# Substitutions in a minibinder against a DUF1064 domain-containing protein

The surface covered by the binder was a patch of strands and adjoining loops, offering hydrophobic side chains for packing and exposed backbone for hydrogen bonds. It belonged to a DUF1064 domain-containing protein from Pseudomonadota, and the binder was a helical minibinder of 69 residues. All structures, and all judgments of whether binding rose, fell or held steady, were computed rather than measured.

Target sequence: MAWYKFEGVKFRLADNTFYTPDFAVLLTGGALEAHEVKGHWQDDARAKIKIAADMYPLRFVAVQSLPKKAGGGWKVEAF

Starting binder sequence: QKSVEELADEATDAFGEEIRDEPLPPLLRALFRNLLLMLYRSARSDEERREAYAEAVGIVRAVIEAMRQ

Co-folded model of the target and the binder:
Amino acid sequence: MAWYKFEGVKFRLADNTFYTPDFAVLLTGGALEAHEVKGHWQDDARAKIKIAADMYPLRFVAVQSLPKKAGGGWKVEAF
Amino acid sequence: QKSVEELADEATDAFGEEIRDEPLPPLLRALFRNLLLMLYRSARSDEERREAYAEAVGIVRAVIEAMRQ
């Protein structure tokens, strides 16, 4: 991971319709990803992430912390 | 006939020459190339490749702006 920024990149989905993922993440190999933290969904954000994943050539994921029962860690859902 | 990789490399060099005020850091060159590789794989025409180039430029410029903030 080379760089990340909270709400770092805003994506246009349509006229006057935008989607700002929780994090923009740039990996050391030059891959750009968009991460949503699933315990903090804004209204309509799930619909927007699906649209963005269809429109833009990068990986969009939602991440959710796992409960202690599952050993902690993170669950990743890709779109 | 040129491969997707050759087309992406040529476009990445052209973009780097277009940005004369400040050289594109290697990481951002890699980002631009990766975006083109993904977009050019599904492009069926020169028009779609031109659109892919414009989209990749837009994304890289957005990342540059975010890094400056």
């Amino acid at each position: 991971m080379a760089w990340y920024k909270f709400e770092g990149v805003k994506f246009r989905l349509a006229d006057n319709t935008f989607y700002t993922p929780d994090f923009a993440v740039l990996l050391t190999g030059g891959a750009l990803e968009a991460h949503e933290v699933k315990g903090h969904w804004q209204d309509d954000a799930r619909a927007k992430i699906k649209i963005a994943a269809d429109m833009y050539p990068l990986r969009f994921v939602a991440v959710q912390s796992l409960p202690k029962k599952a050993g902690g860690g993170w669950k990743v859902e890709a779109f | 006939q040129k491969s997707v990789e050759e087309l992406a490399d040529e476009a990445t060099d052209a973009f780097g020459e277009e940005i004369r005020d400040e050289p594109l850091p290697p990481l951002l060159r890699a980002l631009f190339r990766n975006l083109l590789l993904m977009l050019y794989r599904s492009a069926r025409s020169d028009e779609e490749r031109r659109e892919a180039y414009a989209e990749a430029v837009g994304i890289v410029r957005a990342v540059i702006e975010a890094m400056r903030q």

On the binder's second helix, L27 and L31 lay against target L26 and its neighbors, N34 hydrogen-bonded to the backbone of target G29 and G30, and L35, M38 and L39 gathered around target P57. On the third helix, I59 also met target P57, while V63, A66 and M67 covered target W3. Each step altered the parent sequence, meaning the best design so far. Substituted positions always belong to the binder.

1. Predicted binding under M to G at position 38 and L to F at position 39 was improved. Glycine nearly abandoned target P57, while phenylalanine kept the packing there, and binder I59 shifted from target P57 to Y56. An aromatic face often suits a proline ring, although neither substitution was tested alone. Both were carried forward.

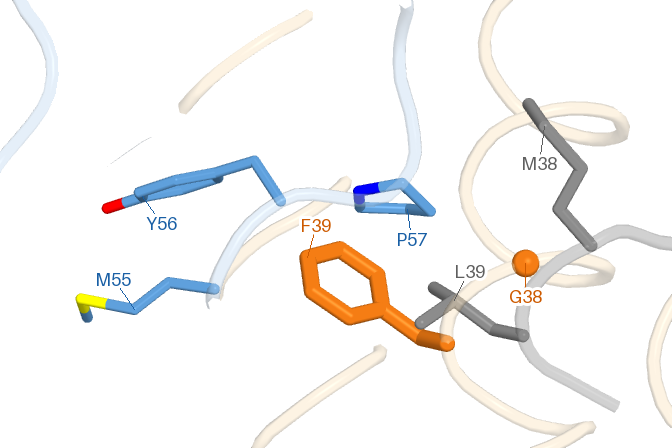
L to F at position 39 and M to G at position 38 beside target Y56 and P57, with old side chains gray, new ones orange and target residues blue. These views use one predicted model apiece and draw its polar contacts as dashes; the text follows the consensus of the predictions, so the two can differ.

2. Following L to W at position 28 and N to A at position 34, the binder was predicted to bind far more weakly. No reliable complex emerged. Alanine could not replace the asparagine side chain as a hydrogen-bond partner for target G30, and tryptophan may have been too bulky where leucine had only grazed target L26. The parent sequence was kept.

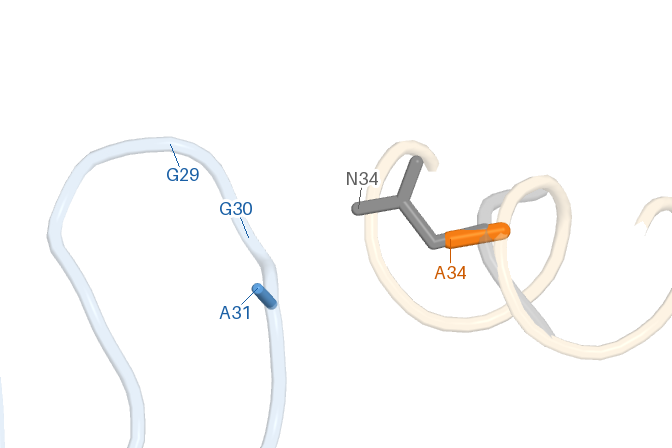
N to A at position 34 beside target G29, G30 and A31.

3. With L to I at position 27 and V to T at position 63, binding was expected to be much poorer. Position 27 still met target L26 and T28, and position 63 still met target W3, so the contacts did not explain the loss. A hydroxyl may have been unwelcome against the tryptophan ring. Neither substitution was retained.

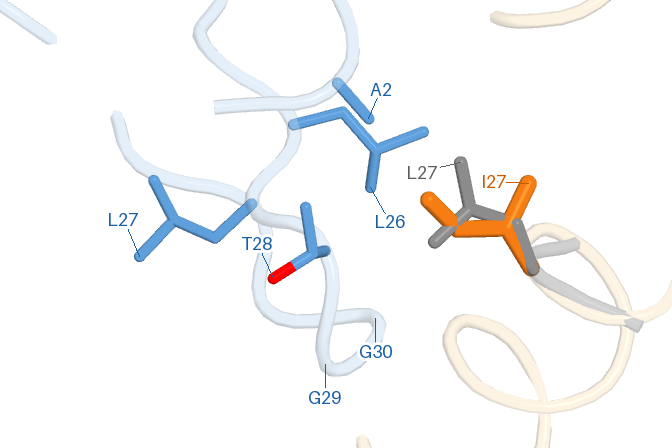
L to I at position 27 beside target L26 and T28.

4. The predicted effect of L to M at position 27, L to F at position 31, N to Q at position 34 and M to L at position 67 was much weaker binding. The variant could not be placed with confidence and was dropped. Reshaping the contacts with target L26, G30 and W3 all at once may have spoiled the fit.

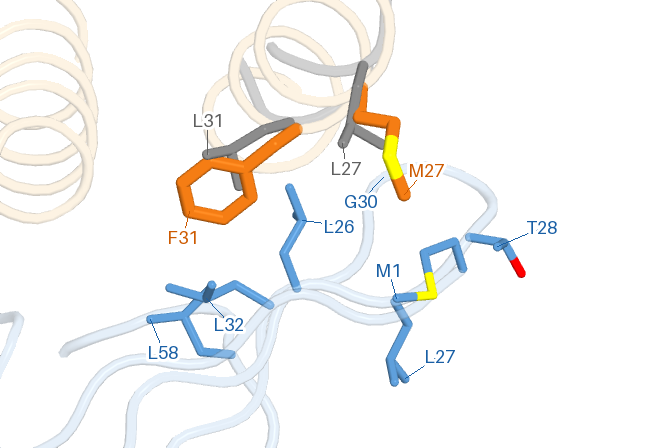
L to M at position 27 and L to F at position 31 near target L26, T28 and L32.

5. Modelled binding under F to S at position 39 and V to P at position 63 was severely impaired, and the binder's placement was uncertain. Serine removed the ring that had rested on target P57, and proline probably distorted the helix facing target W3. The parent sequence stood.

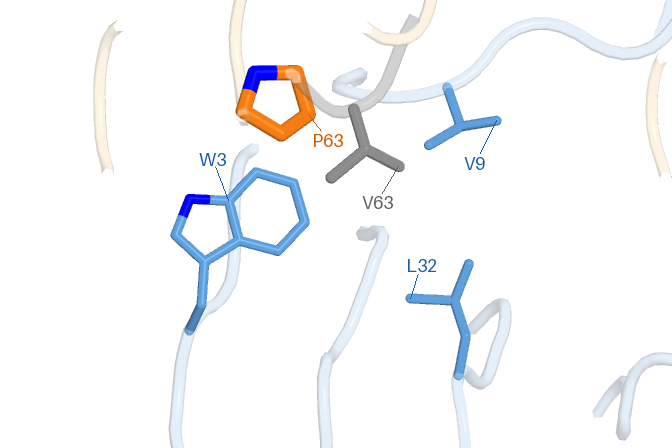
V to P at position 63 near target W3, V9 and L32.

6. Following L to I at position 35, E to D at position 55, V to L at position 63 and A to L at position 66, the binder was expected to bind far more weakly. Larger side chains may have crowded target W3 and G8, where the small alanine had fitted, but no dependable structure was available to show this. The set was discarded.

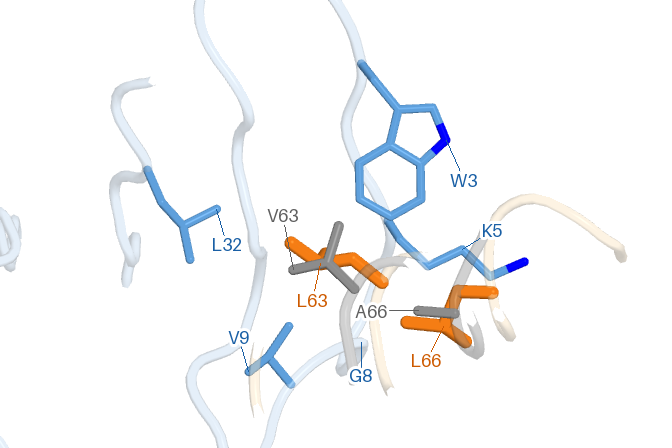
A to L at position 66 and V to L at position 63 near target W3, K5 and G8.

7. With L to T at position 27 and F to Y at position 39, binding was predicted to be better. Threonine kept the packing against target L26 and T28, and tyrosine kept that against target P57. The unchanged contacts left the gain unexplained, though hydroxyl groups might suit partly exposed sites. This variant became the parent sequence.

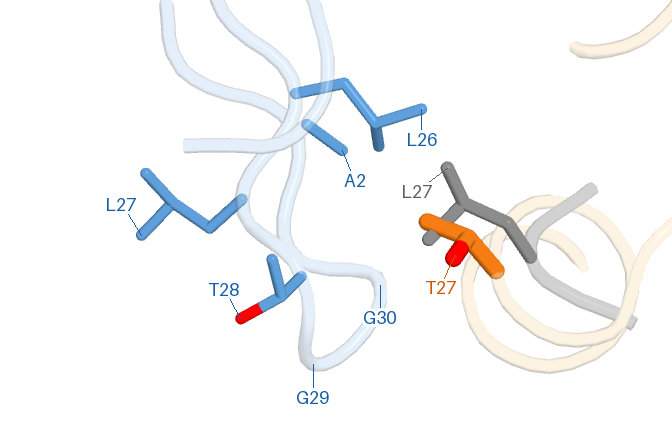
L to T at position 27 beside target L26 and T28.

8. The computed effect of L to V at position 28, N to E at position 34, L to Y at position 35 and G to E at position 38 was much weaker binding, with no convincing arrangement of the complex. Glutamate, unlike asparagine, could not donate a side-chain hydrogen bond to target G30, and added bulk and charge near target P57 may also have hurt. Nothing was carried forward.

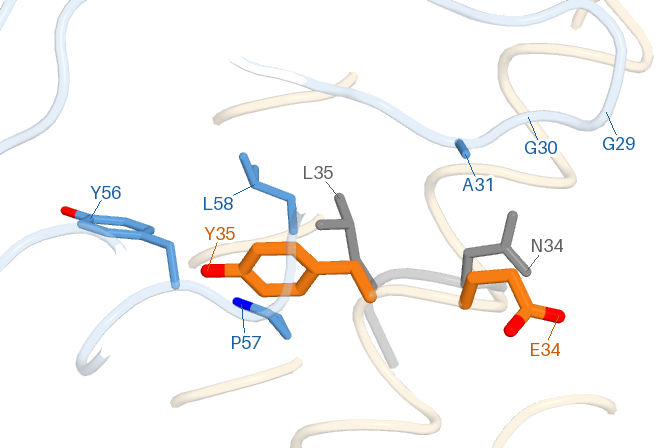
N to E at position 34 and L to Y at position 35, laid onto the earlier design's pose near target G30, P57 and L58.

9. Predicted binding under L to R at positions 31 and 35, I to F at position 59 and M to F at position 67 was greatly impaired. The new contacts could not be established. The leucines had faced target L26, L32 and L58, a nonpolar surface that probably offered little compensation for burying arginine. The parent sequence was unchanged.

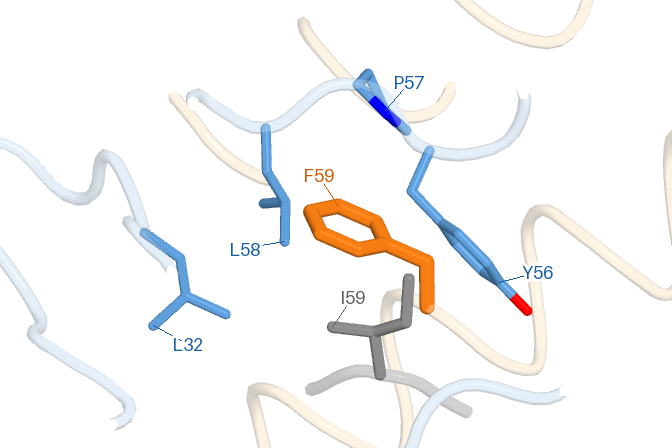
I to F at position 59 near target Y56, P57 and L58.

10. Following T to I at position 27, A to R at position 30, Y to F at position 39 and A to Q at position 62, the binder was predicted to bind more strongly. Where the alanines had made little contact, arginine now hydrogen-bonded to the backbone of target T28, and glutamine lay against target V9 and K10 and bonded to the K10 backbone. Isoleucine kept the existing packing, and phenylalanine met target Y56 as well as P57, although binder A66 lost its backbone bond to target K5. The reach of the new polar side chains plausibly helped, but their share was not isolated. All four substitutions entered the parent sequence.

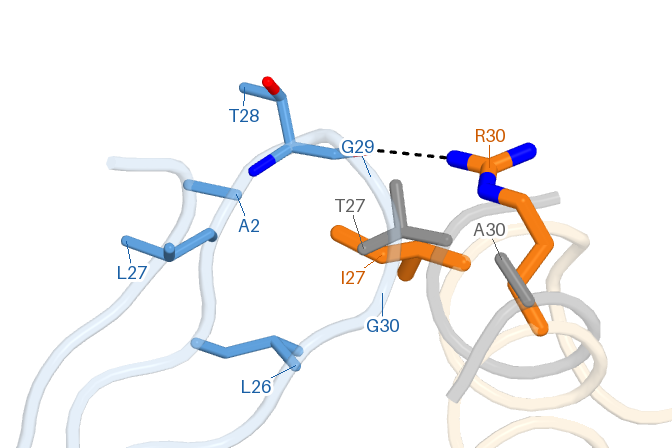
T to I at position 27 and A to R at position 30 beside target L26, T28 and G29.

11. With R to H at position 30 and L to R at position 31, binding was expected to be far poorer, and the binder found no well-defined place on the target. Histidine may have been too short to reach target T28, while arginine again replaced a leucine facing target L26 and L32. Both were rejected.

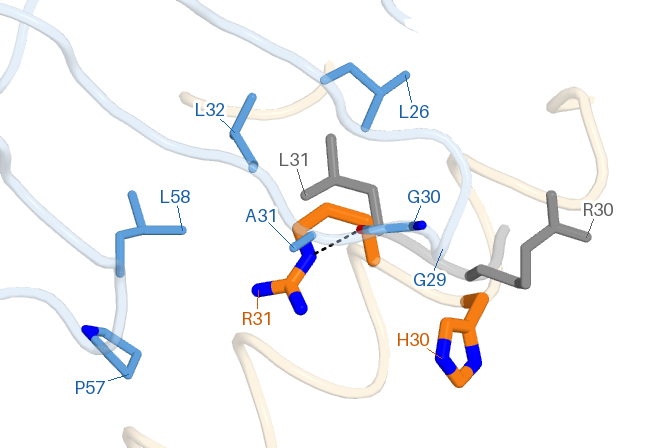
L to R at position 31 and R to H at position 30 near target L26, G30 and L32.

12. The predicted effect of E to D at position 55 and A to F at position 66 was weaker binding. Aspartate preserved the salt bridge that glutamate had by now formed with target R12. Phenylalanine met target K5 and G8 instead of W3 and G8, and binder L31 lost its hold on target L32, suggesting that the ring had nudged the binder aside. The parent sequence remained.

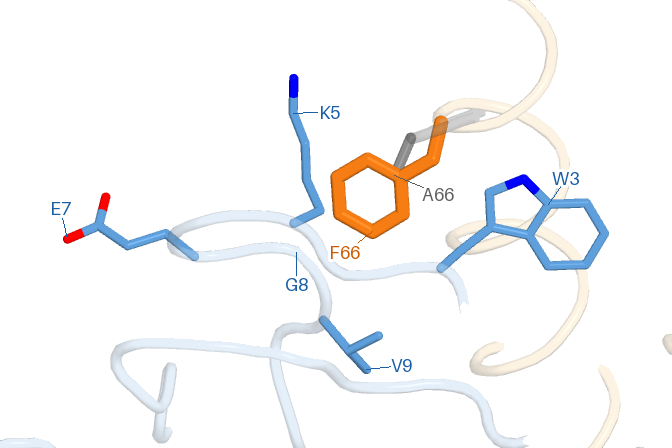
A to F at position 66 near target W3, K5 and G8.

13. Computed binding under I to F at position 27 and L to F at position 35 was severely impaired. Position 35 gained packing against target L32, P57 and L58, but position 27 lost target T28 and binder A66 lost target G8. The rings may have gained local contact at the expense of overall fit, and neither was kept.

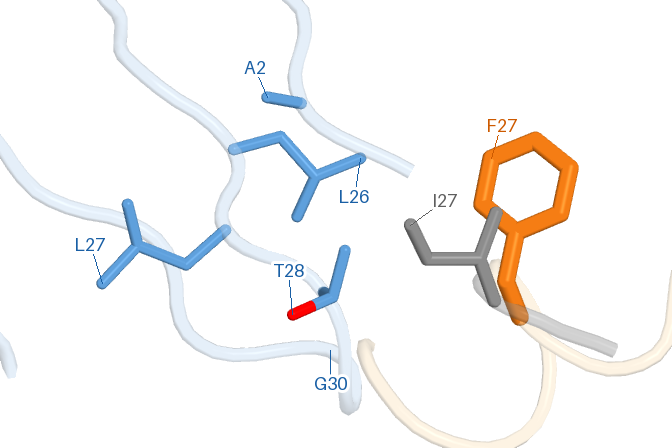
I to F at position 27 beside target L26 and T28.

14. Following I to E at position 27 and N to Q at position 34, the binder was predicted to bind more weakly. Glutamate only brushed target L26 and T28, and glutamine lost the hydrogen bond to target G30, perhaps because its extra methylene misplaced the amide. New contacts elsewhere, with target Y56 and L58, apparently did not compensate. The pair was set aside.

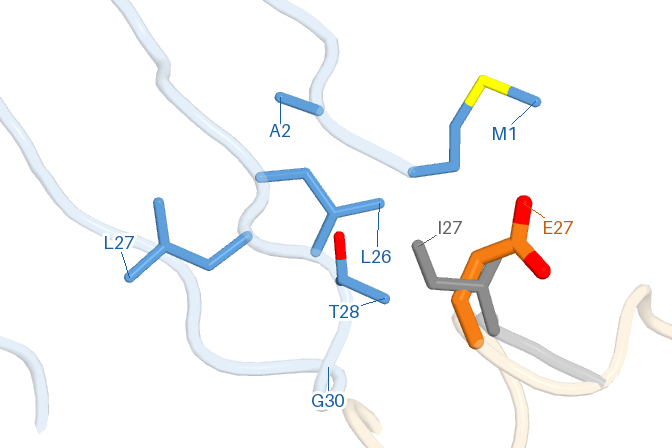
I to E at position 27 beside target L26, T28 and G30.

15. With L to P at position 28 and Q to M at position 62, binding was expected to be poorer. Methionine still lay against target V9 and K10 but lacked the hydrogen bond to the K10 backbone. Proline gave up a slight contact with target L26 and may have disturbed the second helix, whose contacts shifted. The parent sequence was retained.

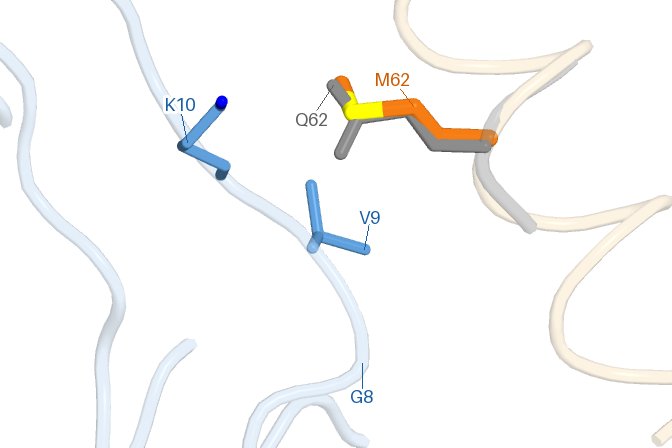
Q to M at position 62 beside target G8, V9 and K10.

16. The modelled effect of I to A at position 27, L to I at position 35, F to Y at position 39 and Q to K at position 62 was much weaker binding. Alanine still met target L26 and T28, and isoleucine settled against target L58. However, tyrosine lost target Y56, and lysine lost both packing and hydrogen bonding with target K10, possibly through repulsion of like charges. The variant was dropped.

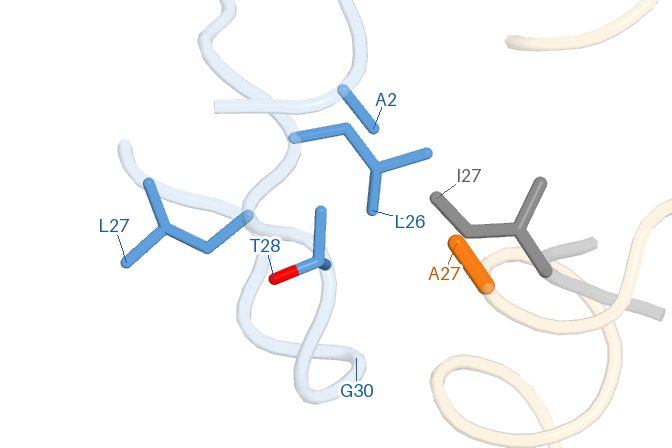
I to A at position 27 beside target L26 and T28.

17. Predicted binding under L to I at position 31 and A to F at position 66 was greatly impaired. Both positions kept their partners, adding target G30 and K5 respectively, yet binder R30 lost its bond to target T28. The altered shapes may have shifted the helices enough to break it. Neither substitution was adopted.

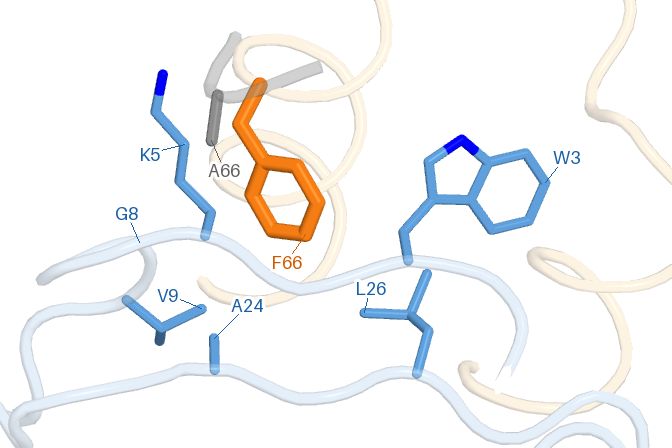
A to F at position 66 near target W3, K5 and G8.

18. Following I to L at position 27, L to F at position 28, L to K at position 35 and G to P at position 38, the binder was expected to bind far more weakly. No trustworthy complex was obtained. Proline probably disrupted the second helix, and lysine brought charge toward nonpolar target P57 and L58. The parent sequence stood.

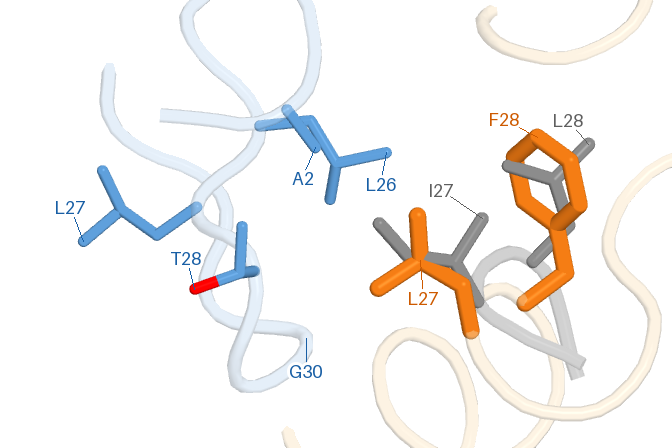
I to L at position 27 and L to F at position 28 near target L26 and T28.

19. With R to L at position 30, F to W at position 39, Q to L at position 62 and A to F at position 66, binding was predicted to be far poorer. Tryptophan kept its predecessor's packing and bonded to the backbone of target M55, and phenylalanine added contact with target K5. The leucines, however, forfeited the hydrogen bonds to target T28 and K10, which may have mattered more. The set was rejected.

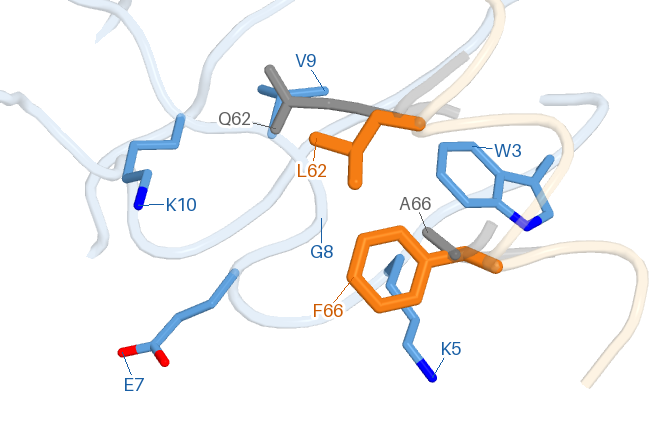
A to F at position 66 and Q to L at position 62 near target W3, V9 and K10.

The best design overall came from step 10. It had a confidently modelled interface and was predicted to bind far better than the starting sequence, from which it differed by I27, R30, G38, F39 and Q62.

Final binder sequence: QKSVEELADEATDAFGEEIRDEPLPPILRRLFRNLLLGFYRSARSDEERREAYAEAVGIVRQVIEAMRQ

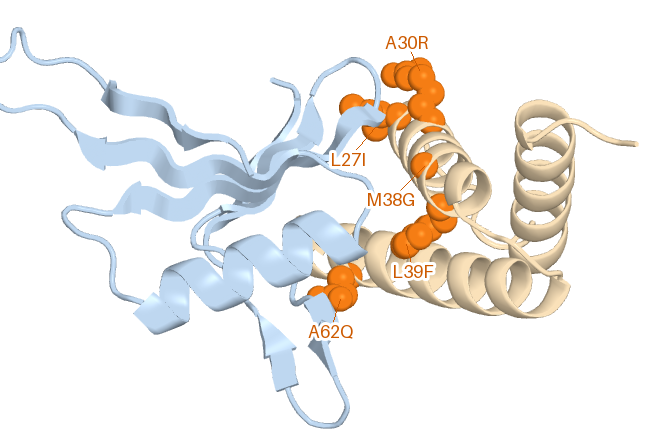
The final complex, with the target pale blue, the binder pale orange and side chains that differ from the start as orange spheres.

Because every step combined substitutions, preferences at single positions remained inferences. The predictions favored a closely fitted hydrophobic center: isoleucine or threonine at position 27 against target L26 and T28, leucine at position 31 against target L26 and L32, and phenylalanine or tyrosine at position 39 against target P57, with glycine beside it. Binder I59 covered target Y56, while binder V63, A66 and M67 covered target W3. Around this center they favored hydrogen-bonding side chains, with binder R30, N34 and Q62 reaching the backbone of target T28, G30 and K10 respectively, and an acid at position 55 paired with target R12.

The predictions disfavored variants with charge at positions 27, 31 or 35, extra bulk at positions 35 or 66, proline in the contacting helices, or any of the replacements tried for binder L31, N34 or V63. Added packing did not rescue variants that had lost hydrogen bonds to the backbone of target T28, G30 or K10.